Tuning a minibinder against a lipocalin-like protein

A glutamate stands out at this site, a negative charge at one end of a stretch of strands rich in valine and isoleucine. It belongs to the target, a lipocalin-like domain-containing protein from Gammaproteobacteria. All structures and binding outcomes here are computed predictions, and none comes from an assay.

Target: MKMKASLLALSLLASVSCFAAETYQVSTSVYANGELIASPVMVVEADKMASITIGNDFSFNLTVKPNQDDTVGVITAVTVGNDTVTPSFTVAYGKEATMEIGSQKLTLLVSKVGS

Starting 74-residue binder: EEEELSEKALEVIERSYEFFLEFAREVAERRGLADRPYYLYAEIRRTPDGDWRVVFVFRLADGFEIRNEFIVSN

A model of the two together, with the target as the first chain:
Amino acid sequence: MKMKASLLALSLLASVSCFAAETYQVSTSVYANGELIASPVMVVEADKMASITIGNDFSFNLTVKPNQDDTVGVITAVTVGNDTVTPSFTVAYGKEATMEIGSQKLTLLVSKVGS
Amino acid sequence: EEEELSEKALEVIERSYEFFLEFAREVAERRGLADRPYYLYAEIRRTPDGDWRVVFVFRLADGFEIRNEFIVSN
């Protein structure tokens, strides 16, 4: 069964104060050659891939893998133009991480949703 | 069997939609298209594993599409 929202938007629900621990908000910024290309925010469940694209010029894929300590792994693949990088991050919740790879700079911050 | 979206899955989808709209409008603004017509739709399909695959699409006036795809458990 498919549900489609063809009007303005899906009905908004009030924020739930407690989500399952498997749901995360990942805030990112992607720079290429010093220029900010995109700043996507994605809400994801643990171990489920999410992606966001802009035409054929930008693609960002990620998967969040919580660790048993208070850190979380994030596996990414980011394409700007024809330049693809596939960095992995290990970060503490609420702490921004930055990585420079070739001409790209990625920042990433992971938060638990509803806490 | 055909299951309805759970309340939890719907909350994840709606929060993701809010961030997607904000992101898509920012992209439109940087392309000089913020005040131009756009097309917006969402697709939600059941996966073979019993999850939901969600795709949001924002199509700008110049024909470029912004897409967000993710999986959410029911």

The binder's third strand pairs with the target backbone at Ser51, Thr53 and Gly55, and just beyond it binder Ser73 hydrogen-bonds to that glutamate, Glu45. The binder's first helix lays its Phe19 and Phe23 across the neighbouring hydrophobic surface. Each variant is made from the parent sequence, meaning the best design so far.

Here Ser16 to Tyr with Val72 to Lys sharply lowers predicted binding. Both old residues only graze the target, whereas Tyr16 on the helix rests against target Val43 and Lys72 on the third strand forms a salt bridge with Glu45. The binder shifts, though, and its helix loses contacts with target Val113, Val41 and Ala38, which may outweigh the gains.

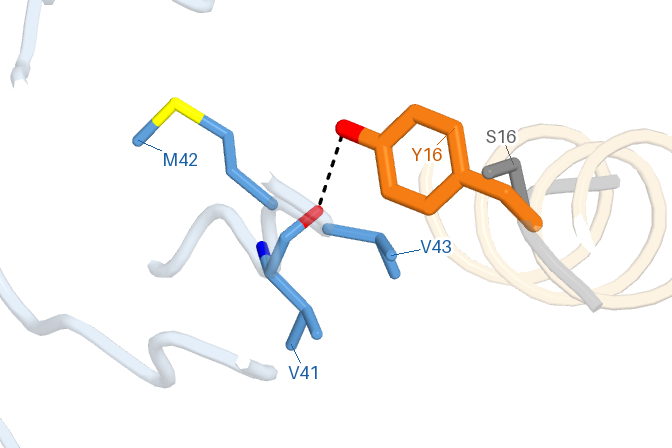
Ser16 to Tyr near target Val41, Met42 and Val43, with the old side chain gray, the new one orange and target residues blue. Dashes in these pictures mark polar contacts in a single prediction; the text follows the consensus of the predictions, so the two can differ.

Ser16 to Ile with Arg30 to Met is predicted to bind about as well as the parent sequence. Ile16 meets target Val43, while Met30, further along the helix, gives up arginine's hydrogen bond to the target's Ile37 backbone. The pose moves, bringing binder Val12 onto target Thr23 and taking binder Val27 off Ile54, so gains and losses may cancel.

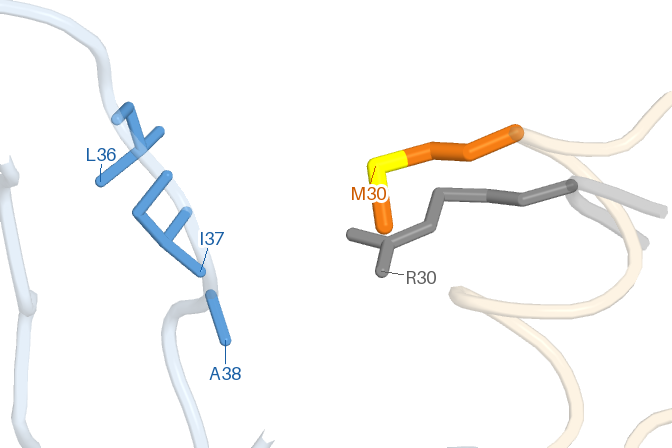
Arg30 to Met beside target Leu36, Ile37 and Ala38.

Introducing Leu10 to Met and Glu69 to Asp leaves modelled binding intact. Helix position 10 has no lasting contact either way. Asp69 keeps the strand's hydrogen bond to target Ser51 and adds another, and a shorter side chain probably suffices because the pairing runs through the backbone.

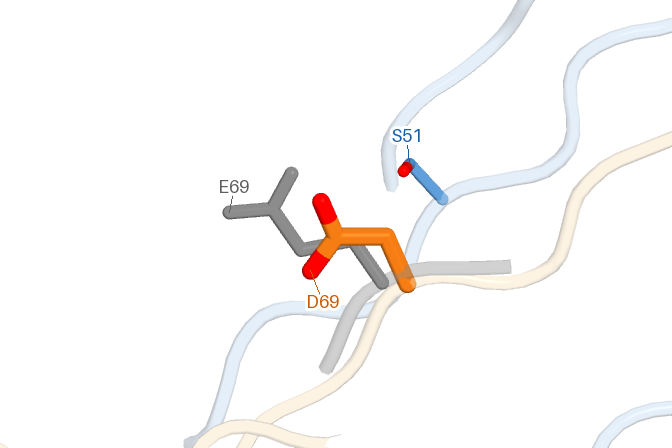
Glu69 to Asp opposite target Ser51.

Here Phe23 to Tyr with Glu43 to Asp lowers predicted binding. Binder Phe23 lies against target Ala38, Ser39, Pro40, Ile52 and Ile54. Tyrosine loses Ala38, and nearby binder Val27 and Arg30 let go of the target. The added hydroxyl may suit this largely nonpolar patch poorly, although Asp43, away from the interface on the binder's first strand, could contribute.

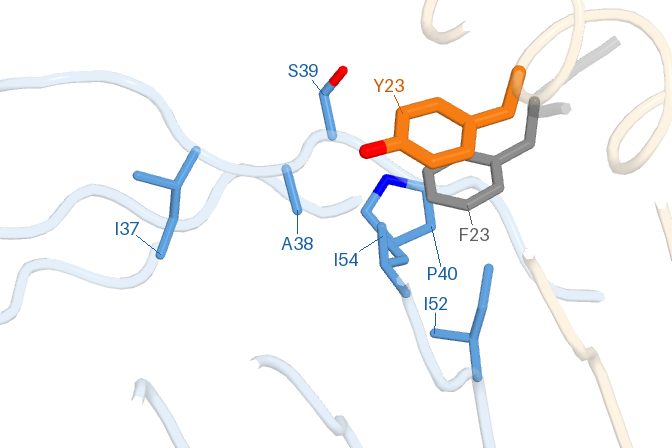
Phe23 to Tyr among target Ala38, Ser39, Pro40, Ile52 and Ile54.

Val12 to Ile with Glu22 to Lys is a predicted improvement on the parent sequence. Val12 on the helix only brushes target Thr23 and Val43, while isoleucine, one carbon larger, settles against Thr23 and Glu45. Binder position 22 stays out of contact, so better filling at 12 is the likelier cause. Both substitutions are carried forward.

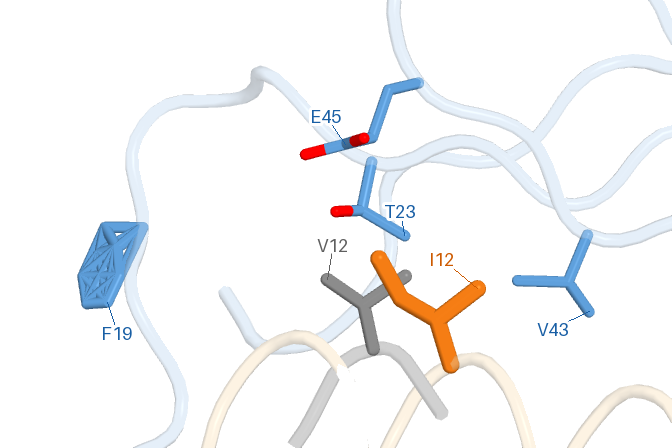
Val12 to Ile with target Phe19, Thr23, Val43 and Glu45.

Introducing Glu65 to Trp and Ser73 to Asn greatly weakens computed binding. In the parent sequence, Glu65 pairs with the backbone of target Gly55 and Ser73 holds Glu45, at opposite ends of the binder's third strand. The variant cannot be placed reliably on the target, so there are no new contacts to interpret.

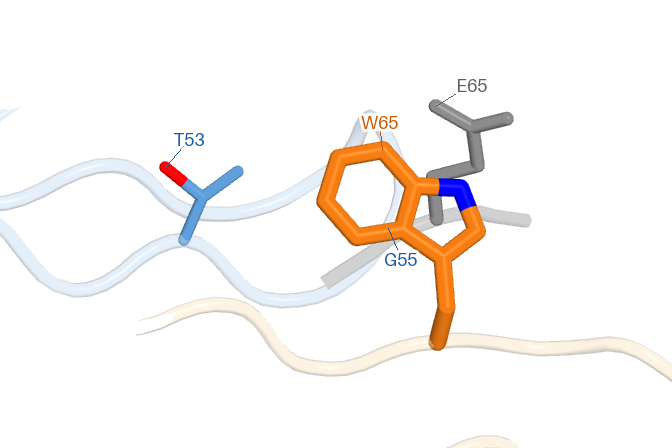
Glu65 to Trp with target Thr53 and Gly55.

Here Glu7 to Ile with Phe23 to Gln keeps predicted binding steady. Helix position 7 does not engage the target. Gln23 retains target Ile52 and Ile54 but drops Ala38, Ser39 and Pro40, which suggests that an aromatic ring is dispensable at this position.

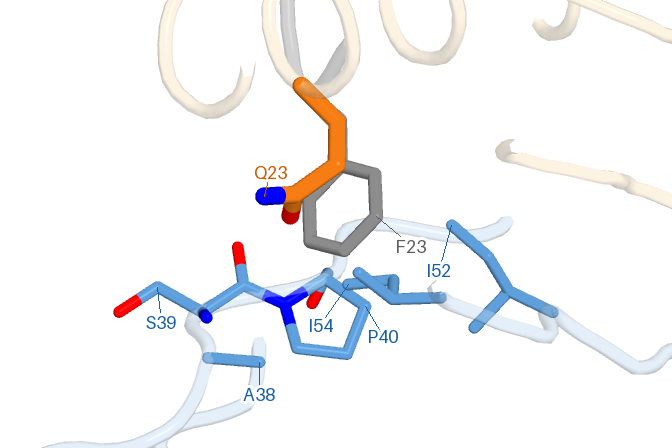
Phe23 to Gln among target Ala38, Ser39, Pro40, Ile52 and Ile54.

Arg67 to Ile with Ser73 to Asn is a large predicted step back from the parent sequence. Ile67 preserves the strand's backbone pairing with target Thr53. Asn73 keeps the backbone hydrogen bond to target Glu45 but loses the one made by the serine hydroxyl. That loss is a plausible cause, though removing the arginine may matter too.

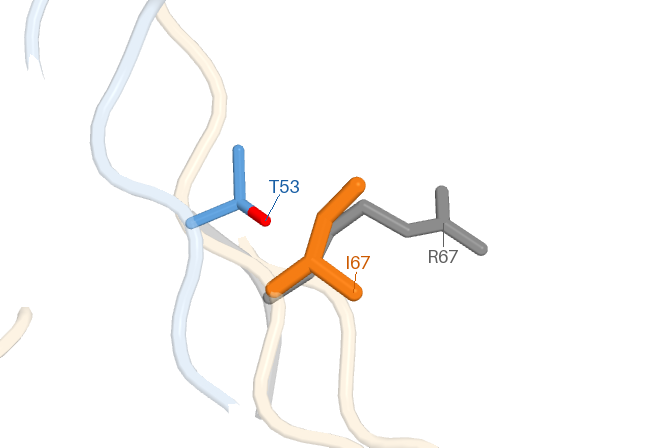
Arg67 to Ile opposite target Thr53.

Introducing Glu11 to Arg and Glu69 to Leu leaves expected binding about the same. Neither residue at helix position 11 holds a steady contact in this comparison. Leu69 stays paired with target Ser51 and adds a hydrophobic contact with Met49, to no evident benefit.

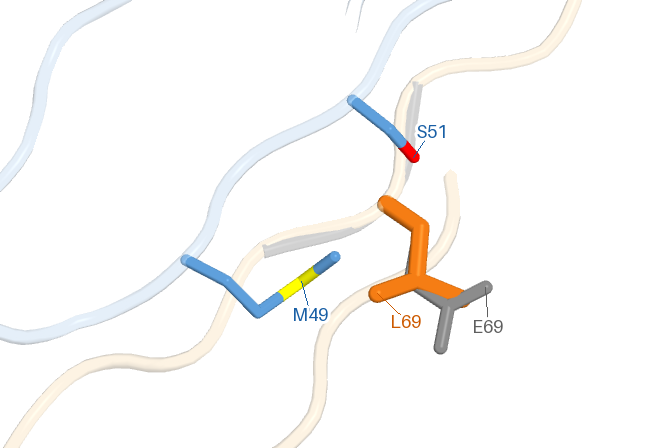
Glu69 to Leu beside target Met49 and Ser51.

Here Phe23 to Tyr with Glu69 to Asp lowers predicted binding steeply. Asp69 still pairs with target Ser51, but Tyr23 keeps only Pro40 and Ile54 of its patch. The binder shifts, and its Val27 and Arg30 again disengage. Since Asp69 is tolerated in an earlier variant, suspicion falls on the tyrosine.

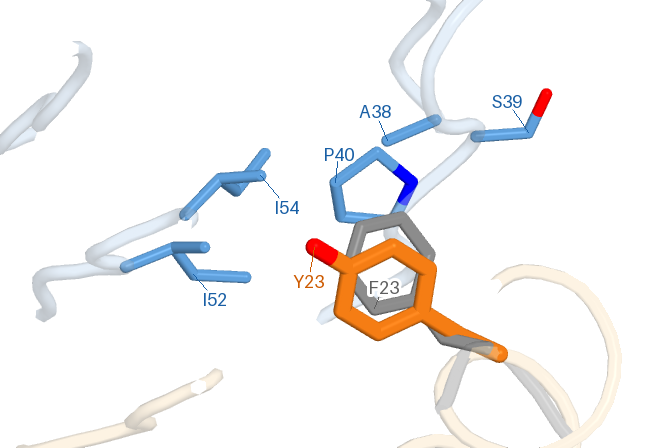
Phe23 to Tyr near target Pro40, Ile52 and Ile54, with the old binder laid onto the new pose.

Glu7 to Arg with Glu69 to Tyr is predicted to fall behind the parent sequence. Arg7 stays clear of the target, and Tyr69, like leucine, touches target Met49 while remaining paired with Ser51. These contacts do not explain the decline.

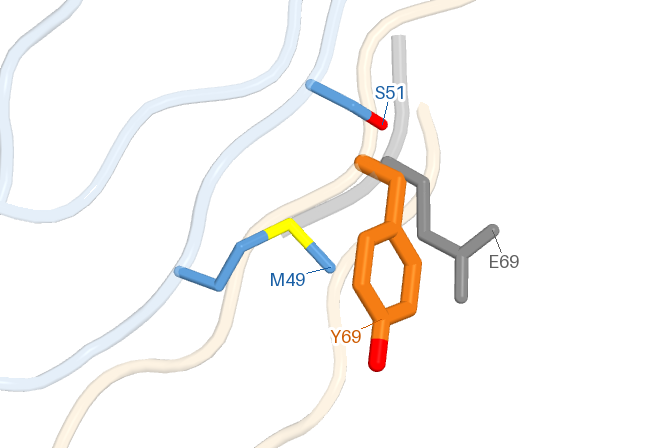
Glu69 to Tyr beside target Met49 and Ser51.

Introducing Phe19 to Val and Phe23 to Trp in the binder helix reduces modelled binding. Val19 keeps target Val41 and Val43 but no longer reaches Gln25. Trp23 loses target Ala38 and gains a hydrogen bond to the Ser39 backbone, while the pose moves and binder Val27 and Arg30 lose their partners. As with tyrosine, a bigger ring may displace the helix, although the smaller residue at 19 could also be responsible.

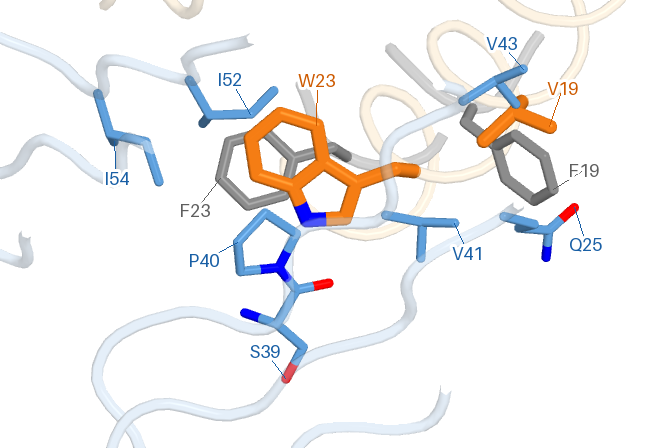
Phe23 to Trp and Phe19 to Val with target Gln25, Ser39, Pro40, Val41, Val43, Ile52 and Ile54.

Here Ile12 to Val with Glu14 to Arg lowers predicted binding. Valine gives up the packing against target Thr23 and Glu45 and returns to skimming the surface, while helix position 14 has no stable contact before or after. This supports the inference that isoleucine's extra bulk is useful.

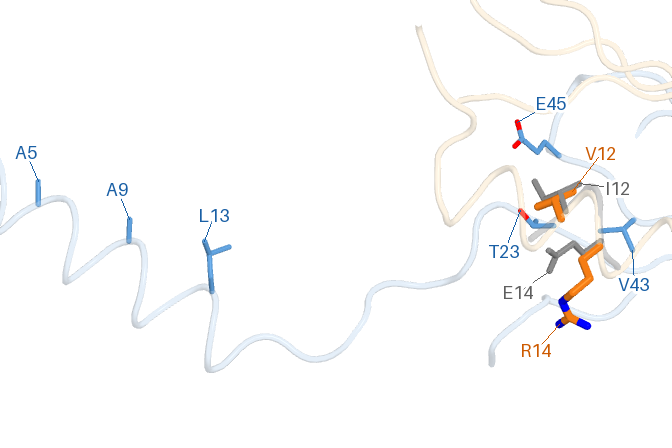
Ile12 to Val and Glu14 to Arg with target residues including Thr23, Val43 and Glu45.

Ile71 to Tyr with Ser73 to Asn is a major computed regression from the parent sequence. On the third strand, Tyr71 still leans on target Lys48 but lacks isoleucine's backbone hydrogen bond with Met49. Asn73 again loses the side-chain bond to target Glu45, so this end of the strand probably loosens.

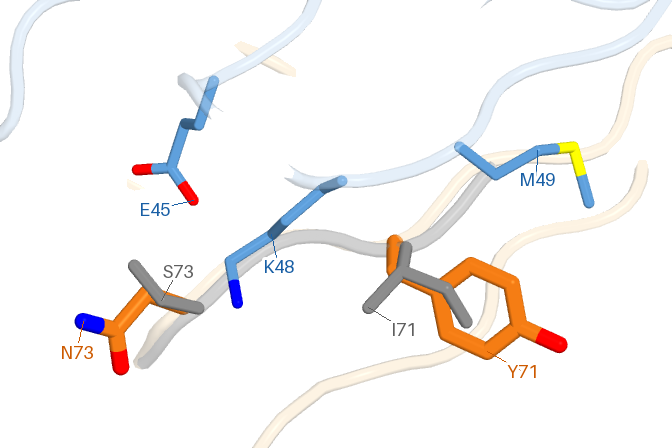
Ile71 to Tyr and Ser73 to Asn with target Glu45, Lys48 and Met49.

Introducing Glu65 to Gln and Ile71 to Gln strongly lowers predicted binding. Gln65 maintains the pairing with target Gly55. Gln71 hardly reaches target Lys48 and Met49, losing both the packing and the backbone bond. A beta-branched, strand-favoring isoleucine may hold this segment better than glutamine or tyrosine, though the lost charge at 65 cannot be excluded.

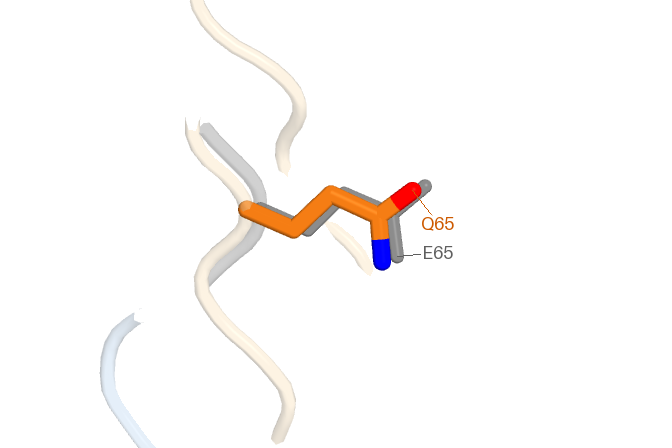
Glu65 to Gln, with the old binder laid onto the new pose and no target residue close enough to draw.

Here Phe23 to Leu with Ala28 to Leu raises predicted binding. Leu23 covers a smaller patch, target Pro40 and Ile52, and Leu28 on the same helix makes no lasting target contact. Elsewhere, binder Arg31 gains a salt bridge with target Asp57, Ile12 reaches target Val43 and Glu69 adds a bond to target Ser51, while Arg15 leaves target Val113. A compact residue at 23 may let the helix seat better, or Leu28 may stabilize the fold. Both substitutions join the parent sequence.

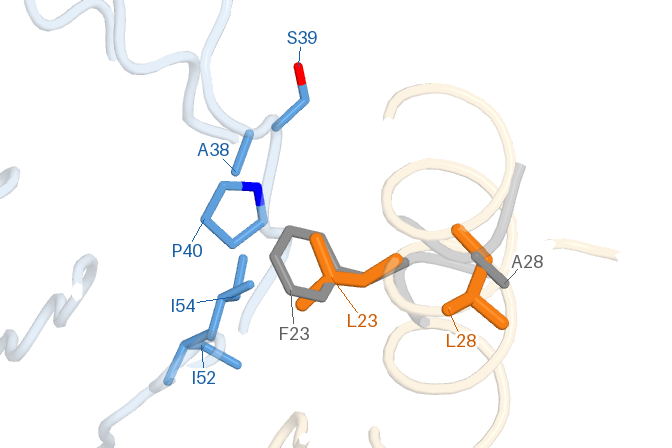
Phe23 to Leu and Ala28 to Leu with target Ala38, Ser39, Pro40, Ile52 and Ile54.

Asp35 to Gly with Arg36 to Glu is a predicted step down from the parent sequence. These binder loop positions sit off the interface, yet the salt bridge from binder Arg31 to target Asp57 disappears. Altered flexibility or charge in the loop may disturb the adjoining end of the helix.

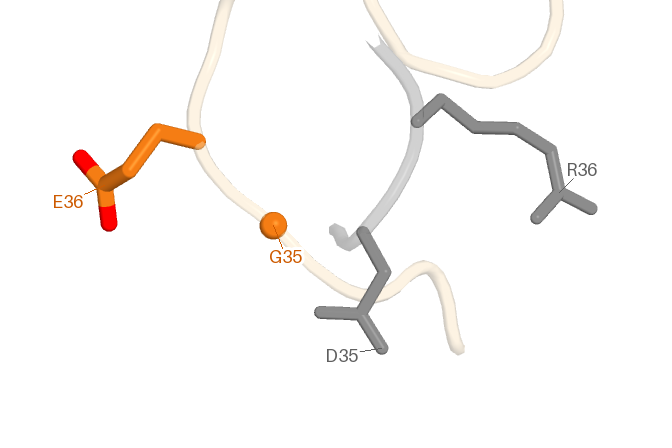
Asp35 to Gly and Arg36 to Glu, with no target residue near enough to draw.

Introducing Leu23 to Gln and Ser73 to His sharply reduces computed binding. Gln23 keeps target Ile52 but loses Pro40, and His73 holds target Glu45 only through the backbone. Binder Asn68 also comes off target Ile52, and Glu69 loses its added bond to target Ser51. Glutamine is tolerated earlier in place of phenylalanine, which points toward the serine, but losing leucine may add to the cost.

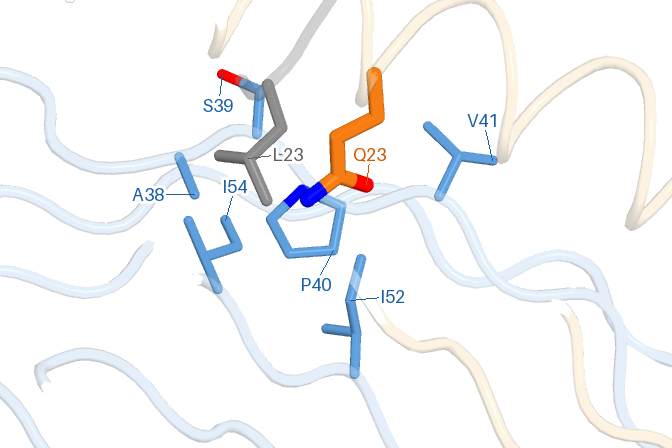
Leu23 to Gln among target residues including Pro40, Ile52 and Ile54.

The best design overall carries Val12 to Ile, Glu22 to Lys, Phe23 to Leu and Ala28 to Leu, and it is predicted to bind far better than the start, with a confidently modelled interface.

Final binder: EEEELSEKALEIIERSYEFFLKLAREVLERRGLADRPYYLYAEIRRTPDGDWRVVFVFRLADGFEIRNEFIVSN

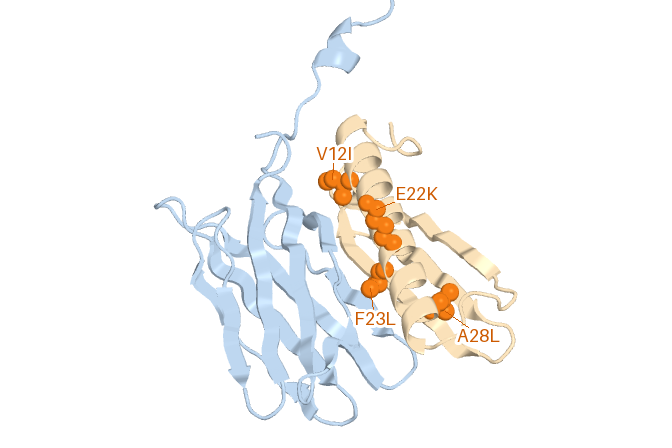
The final complex, with the target pale blue, the binder pale orange and side chains that differ from the start as orange spheres.

For this target, the predictions favor a binder strand paired along target Ser51, Thr53 and Gly55, ending with isoleucine at 71 against target Lys48 and a small hydroxyl side chain, serine, at 73 for target Glu45. Every variant replacing either residue fares far worse, though always alongside another substitution. Binder position 69 is more forgiving and accepts aspartate or leucine.

On the helix, they favor hydrophobic side chains sized to the surface: isoleucine at 12 by target Thr23, phenylalanine at 19 over target Gln25, Val41 and Val43, and leucine at 23 on target Pro40 and Ile52, with Arg31 placed to meet target Asp57. They argue against tyrosine or tryptophan at 23, against treating the loop after the helix as free to change, and against chasing a new contact at the expense of how the whole helix sits.